The target is the anti-sigma factor antagonist from an Anaerolineaceae bacterium.

Target sequence: MEIRTEIMKRTVLVTVSGEVNSATAPELDQLLREQIAAGHKNLVVNLQDVSFMSSAGLQALIGAQMKVRRMVPPGNVVLSEVPPRLKETFELVGFHHVFTLYDSNLEAVGSF

Starting binder sequence: SYMEEDERLAKKLYKGLEEGMDKHEKVKKSGSKKEVKKVKKEIQAEMKKLLKEFFDQFDKVLEEDAEELKEENN

Modelled complex:
Amino acid sequence: MEIRTEIMKRTVLVTVSGEVNSATAPELDQLLREQIAAGHKNLVVNLQDVSFMSSAGLQALIGAQMKVRRMVPPGNVVLSEVPPRLKETFELVGFHHVFTLYDSNLEAVGSF
Amino acid sequence: SYMEEDERLAKKLYKGLEEGMDKHEKVKKSGSKKEVKKVKKEIQAEMKKLLKEFFDQFDKVLEEDAEELKEENN
């Protein structure tokens, strides 16, 4: 699993690739916590190259959403380029009710 | 307190998430297509309930904060 970050004015683009499993999800969780602790509350998480996401990975995304929504003024976490297999997991657990999904990074960043 | 309720609802949500994904994986390996579809619907219903409970708590906190701000005059 690899994570890249890119800061754009008021938005951080977090690009995740590979497997987000129980061994690697803590790294994703820590990175998101670090961005939020630095004051970033407008997060785009790109999942285009994510092959698998465990419940621990899904919890990391929920945790980030909780933290930014409590900030003043509230922030938001949105997802971009979610692959079809992962969209099926999201539909199973109801993540489309929690996160807005965008087809591109441009659209996701533009939502802020 | 709001912090204790948030933690309780988060633990409940995360437990439901883990259990739902485990059930789905197991039934996909050994169940018929009908069983998989039935279990998927059950998981979706439970997760929708857990998500609603969890995020409704946020709405309560935000509303209370907004009402406190309205009392700044007089």
């Amino acid at each position: 699993m690899e994570i890249r970050t890119e800061i754009m004015k008021r938005t951080v683009l977090v690009t995740v690739s590979g497997e987000v499993n129980s061994a690697t999800a803590p790294e994703l969780d820590q990175l998101l916590r670090e961005q939020i602790a630095a004051g970033h509350k407008n997060l785009v998480v790109n999942l285009q190259d994510v092959s698998f996401m465990s419940s621990a990975g899904l919890q990391a995304l929920i945790g980030a959403q909780m933290k930014v929504r409590r900030m003043v003024p509230p922030g938001n976490v949105v997802l971009s380029e979610v692959p079809p297999r992962l969209k099926e997991t999201f539909e199973l657990v109801g993540f489309h009710h929690v996160f807005t999904l965008y087809d591109s990074n441009l659209e996701a960043v533009g939502s802020f | 307190s709001y912090m204790e309720e948030d933690e309780r609802l988060a633990k409940k949500l995360y437990k439901g998430l883990e259990e739902g994904m485990d059930k789905h994986e197991k039934v996909k390996k050994s169940g018929s297509k009908k069983e998989v579809k039935k279990v998927k619907k059950e998981i979706q219903a439970e997760m929708k309930k857990l998500l609603k409970e969890f995020f409704d708590q946020f709405d309560k906190v935000l509303e209370e904060d907004a009402e406190e701000l309205k009392e700044e005059n007089n």

Every structure described here, and every gain, loss or tie, is a computational estimate rather than a measurement.

How does the binder edit L51V compare with the starting design, which serves as the baseline? It scores below it. On the binder's second helix, L51 rests against target G94 and V98, while valine reaches only V98. The shorter side chain probably leaves space unfilled beside the glycine.

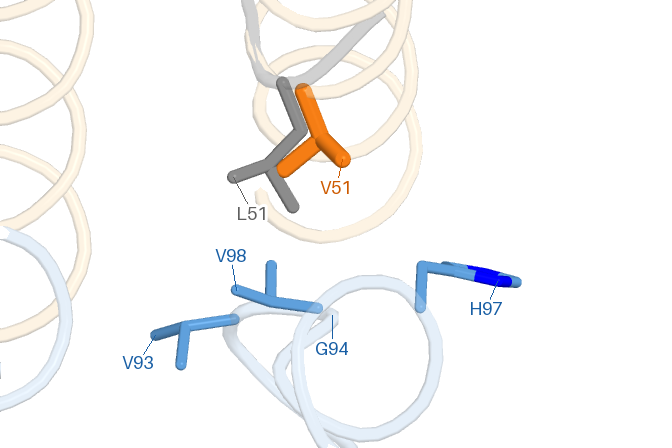
L51V near target G94 and V98, with the old side chain gray, the new one orange and target residues blue. Dashes in these pictures mark polar contacts in a single prediction; some don't hold up in repeat predictions, and the text doesn't count them.

What happens when E18R and M21E are made together on the binder's first helix? The design comes out far behind, with no reliable pose predicted. In the baseline, E18 only grazes target S55, while M21 lies against target S54, S55 and L58. Placing a charge beside that leucine may be costly, but the two effects cannot be separated.

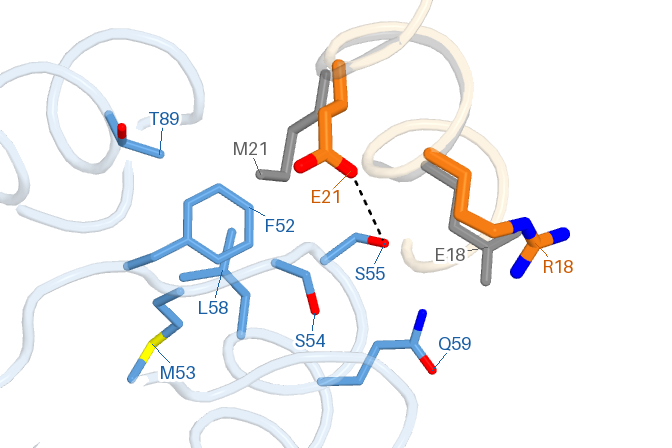
E18R and M21E near target S54, S55, L58 and Q59.

How does E18P fare on its own? It scores far below the baseline. Proline sits closer against target S55 than glutamate does, but binder L13 loses contact with target I62. Proline lacks the backbone NH needed for helical hydrogen bonding, so it may distort the first helix.

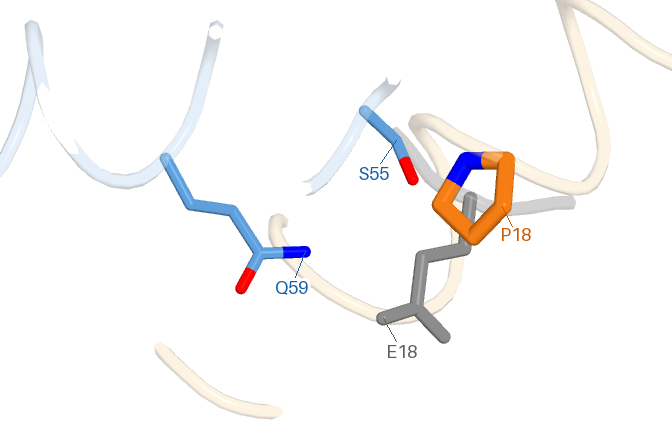
E18P beside target S55 and Q59.

What does pairing Y14V with L62D do? This design falls behind in the prediction. On the first helix, binder Y14 covers target Q59 and I62, whereas valine keeps only Q59. In a binder loop, L62 brushes target R69, and aspartate makes no lasting contact despite its complementary charge. Either loss could contribute.

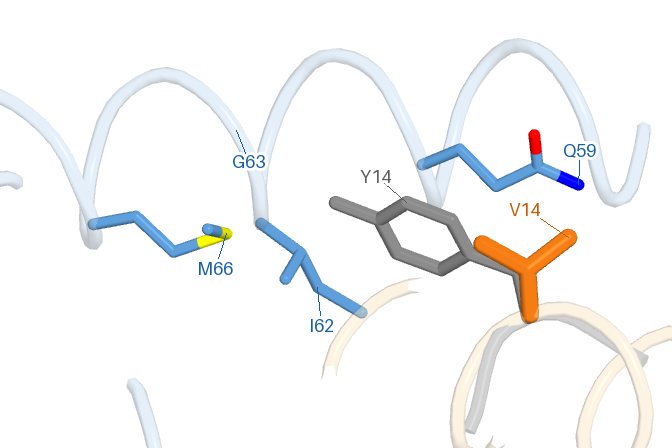
Y14V near target Q59, I62, G63 and M66.

Where does L17N land? Far below the baseline, and the complex can no longer be modelled with confidence. Binder L17, on the first helix, nestles against target S55, L58 and V93. Asparagine is similar in size but polar, and this largely hydrophobic patch probably offers its amide too few partners.

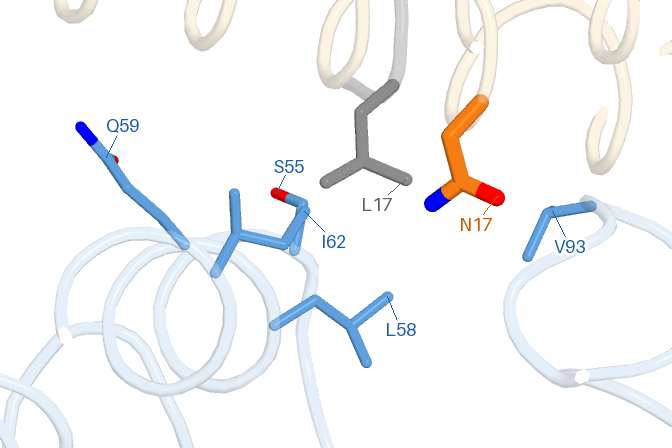
L17N among target S55, L58, Q59, I62 and V93.

What is the effect of M21F? The design comes out far behind, without a dependable pose. Binder M21 lays a flexible chain along target S54, S55 and L58. Phenylalanine is also hydrophobic, so the likely difficulty is shape, since a broad, rigid ring cannot bend to fit as methionine can.

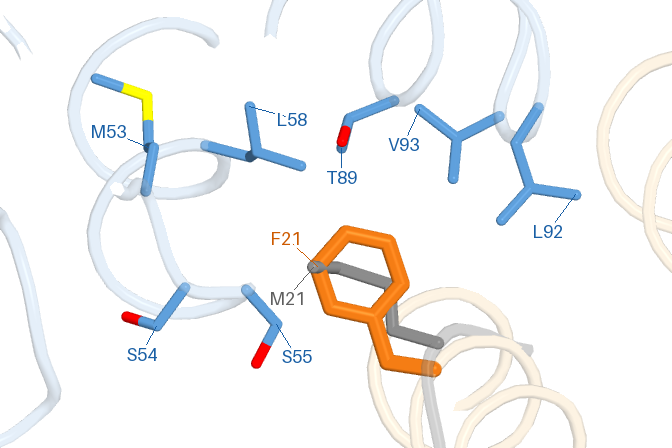
M21F near target S54, S55, L58 and V93.

How does I43M, on the second helix, compare? It scores below the baseline. Both side chains touch target L92. Elsewhere, binder A10 gains target M66, and binder M21 trades target S54 for V93. These contacts do not readily explain the decline.

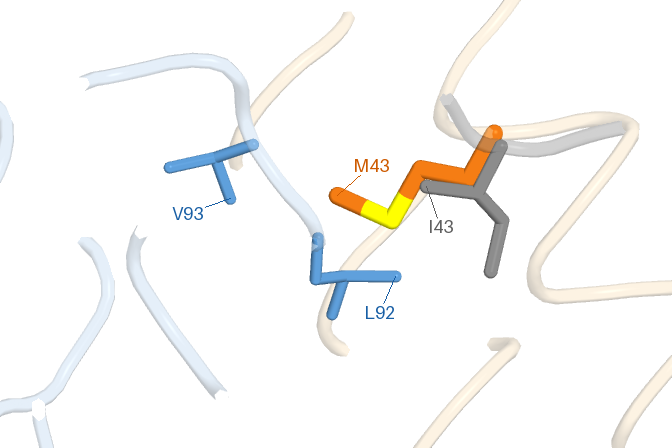
I43M beside target L92 and V93.

What does the prediction make of L51I? It comes out about level with the baseline. Isoleucine keeps leucine's contacts with target G94 and V98. Set beside the valine result, this suggests that sufficient hydrophobic bulk matters more here than where the side chain branches.

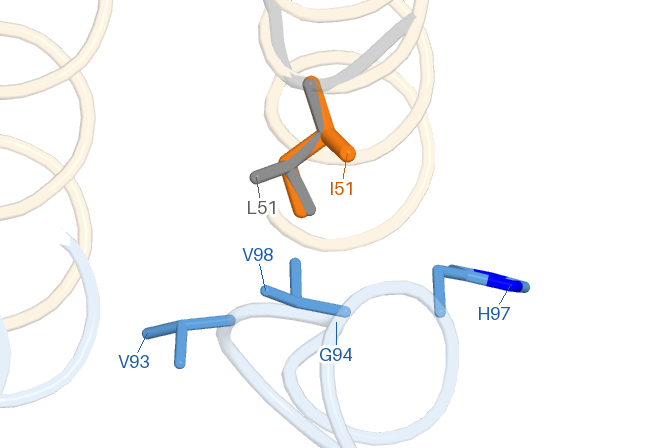
L51I near target G94, H97 and V98.

And how does L51F do? It roughly ties with the baseline. The ring keeps target V98 and exchanges G94 for I62, while binder L13 loses its own contact with I62. The position appears to have room for a larger group, with gains and losses balancing.

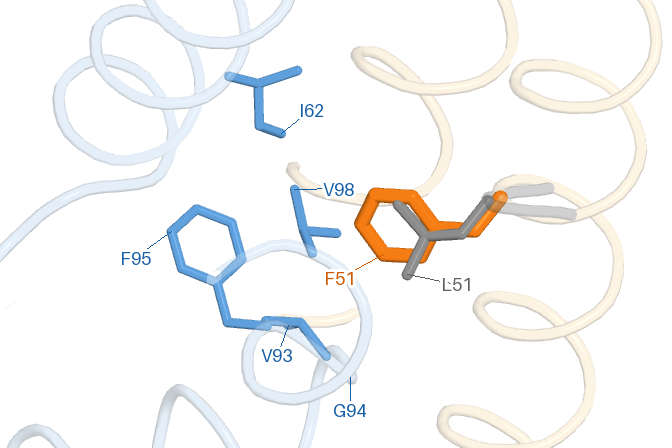
L51F near target I62, G94 and V98.

What comes of E63P, in the binder's third helix? The design scores above the baseline and replaces it. Neither glutamate nor proline holds a steady contact with the target. However, binder Y2 now meets target R70, and binder Y14 hydrogen-bonds to the backbone of target Q59 and G63. The benefit seems indirect, perhaps arising from a change in how the binder settles.

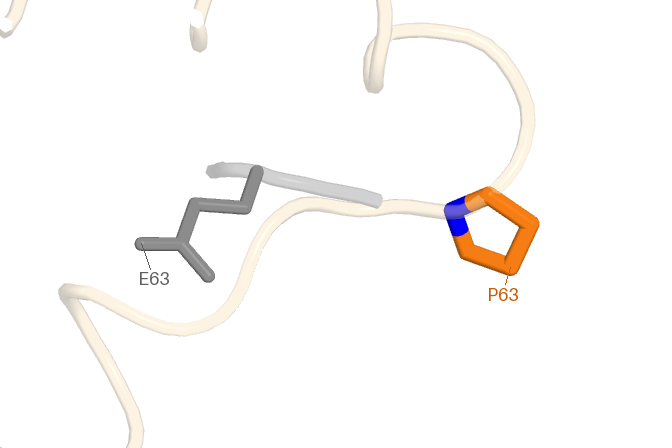
E63P, with the old binder laid onto the new pose and no target residue near enough to draw.

With P63 carried forward, how does M47K fare? It falls far behind, and no trustworthy pose emerges. Binder M47, on the second helix, presses against target V93. Lysine is similarly long and flexible, but its charged tip would probably be shielded from water there without a compensating partner.

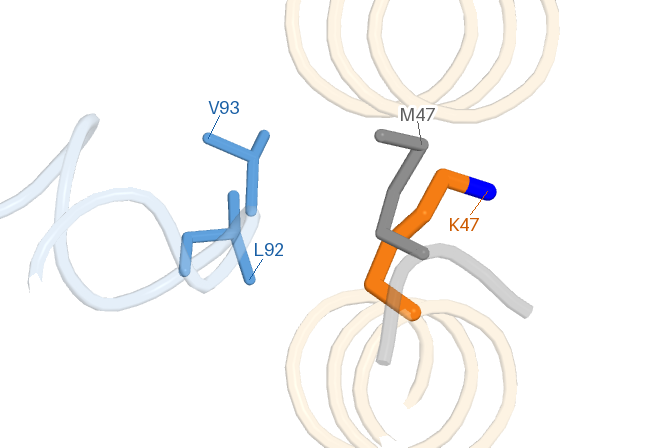
M47K beside target L92 and V93.

What do L17M and F58W do together? They come out ahead in the prediction, and both join the baseline. Binder M17 keeps leucine's contacts with target L58 and V93 and adds Q59 and I62. On the second helix, binder F58 touches target M66, R69 and R70. Tryptophan gives up R69 but hydrogen-bonds to the M66 backbone, and its own backbone bonds to R70.

Elsewhere, binder M21 gains target V93 and binder D59 forms a salt bridge with target R69, while the recently gained Y2 contact and Y14 hydrogen bonds disappear. Methionine's wider hydrophobic reach is a plausible help, but neither edit can be credited alone.

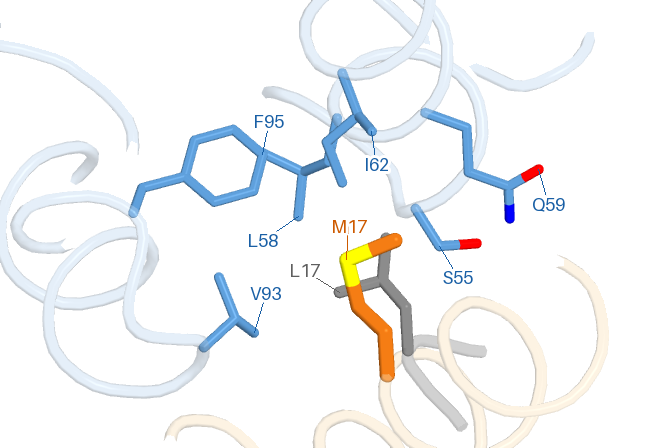
L17M among target S55, L58, Q59, I62, V93 and F95.

How does E18K perform on this baseline? It scores far below it. Binder E18 now hydrogen-bonds to target Q59, whereas lysine lies against S55 and the pose shifts. Some contacts appear, including binder M17 with target F95, but binder Y14, M21 and L51 lose target I62, V93 and V98, respectively. Since every replacement tried at position 18 appears in a much poorer design, glutamate may help position the helix.

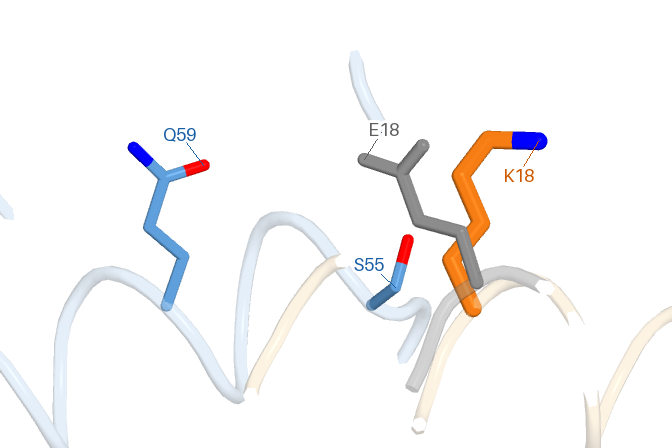
E18K beside target S55 and Q59.

What is the result of L51G? The design comes out far behind. With no side chain, glycine loses target G94 and V98. Further along the helix, binder W58 loses its hydrogen bonds and binder D59 its salt bridge. This fits the need for bulk suggested by valine, and glycine's flexibility may also loosen the helix.

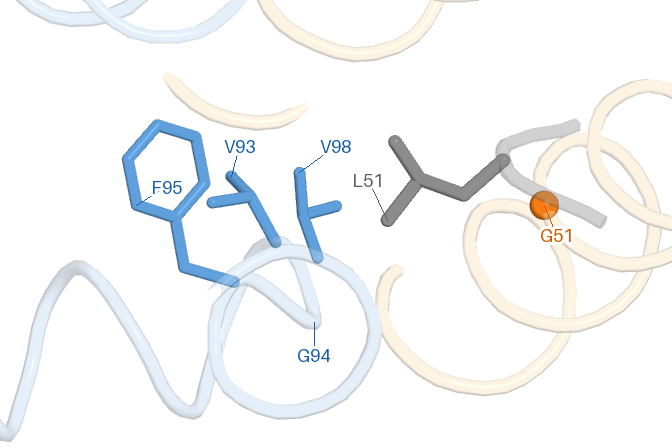
L51G near target V93, G94, F95 and V98.

How do K40M and D59E, both on the second helix, fare as a pair? They score below the baseline. Binder M40 touches target L92 just as lysine does, but E59 loses aspartate's salt bridge to target R69. Binder F55 also loses R69, and binder Q44 and W58 lose hydrogen bonds to the backbone of target E91 and M66. The longer acid may misplace its charge, though either edit could be responsible.

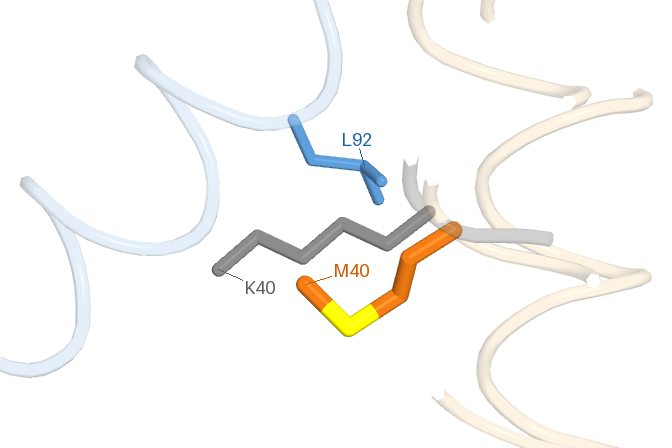
K40M beside target L92.

Where does W58V leave the design? It scores above the baseline and takes its place. Valine gives up tryptophan's hydrogen bond to target M66 and its packing against R70, but touches M66 and R69 and keeps the backbone bond to R70. Binder Q57 adds a backbone bond to R70, while binder M17 gains target S55 and binder F54 gains target I62. A compact side chain may let the helices seat more closely.

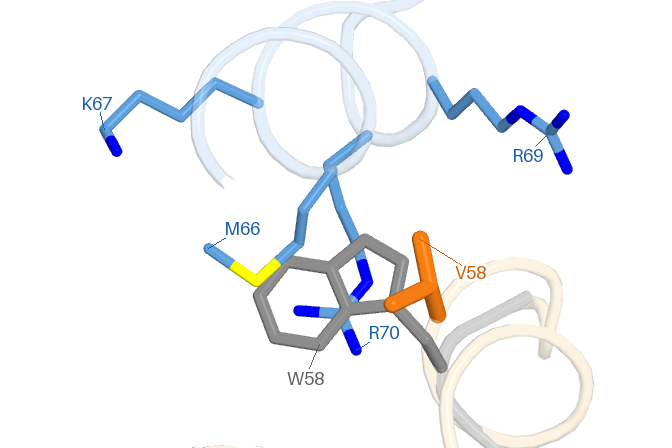
W58V near target M66, K67, R69 and R70.

What follows from V58Y? The design comes out far behind in the prediction. Tyrosine lies against target M66 and R70 but lacks valine's R69 contact and backbone bond. Binder M17 loses target S55, binder K48 loses target H97, and binder E18 exchanges its bond to target Q59 for contact with S55. Rings can be accommodated here, as phenylalanine and tryptophan show, but valine seems to allow a better overall fit.

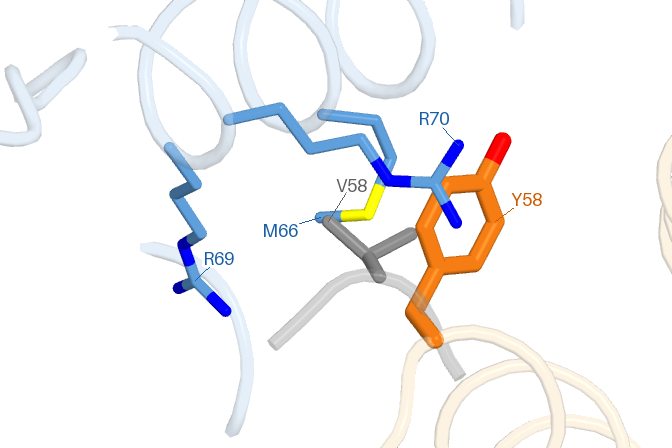
V58Y near target M66, R69 and R70.

The best design overall carries L17M, F58V (by way of tryptophan) and E63P. It scores far above the starting binder and has a confidently predicted interface.

Final binder sequence: SYMEEDERLAKKLYKGMEEGMDKHEKVKKSGSKKEVKKVKKEIQAEMKKLLKEFFDQVDKVLPEDAEELKEENN

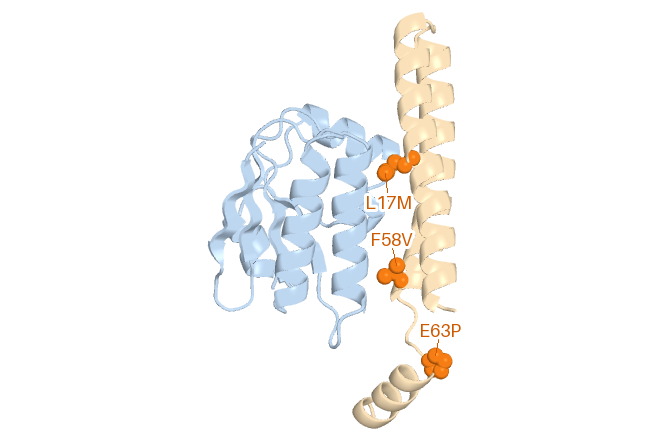
The final complex, with the target pale blue, the binder pale orange and side chains that differ from the start shown as orange spheres.

Against this target, the predictions favor hydrophobic side chains from the binder's first two helices covering target L58, I62, M66, L92, V93 and V98. On the binder, that means methionine at 17, 21 and 47, isoleucine at 43, and leucine, isoleucine or phenylalanine at 51, supported by Y14, F54 and F55. Compact valine does best of the residues tried at 58, and proline at 63 appears to help without steady target contact.

Around this core, the favored design pairs binder E18 with target Q59, binder Q44 with the backbone of target E91, and binder D6 and D59 with target R70 and R69, respectively. The predictions argue against polar or charged residues at the hydrophobic binder positions 17 and 47, a ring at 21, proline or lysine at 18, small residues at 51 and tyrosine at 58.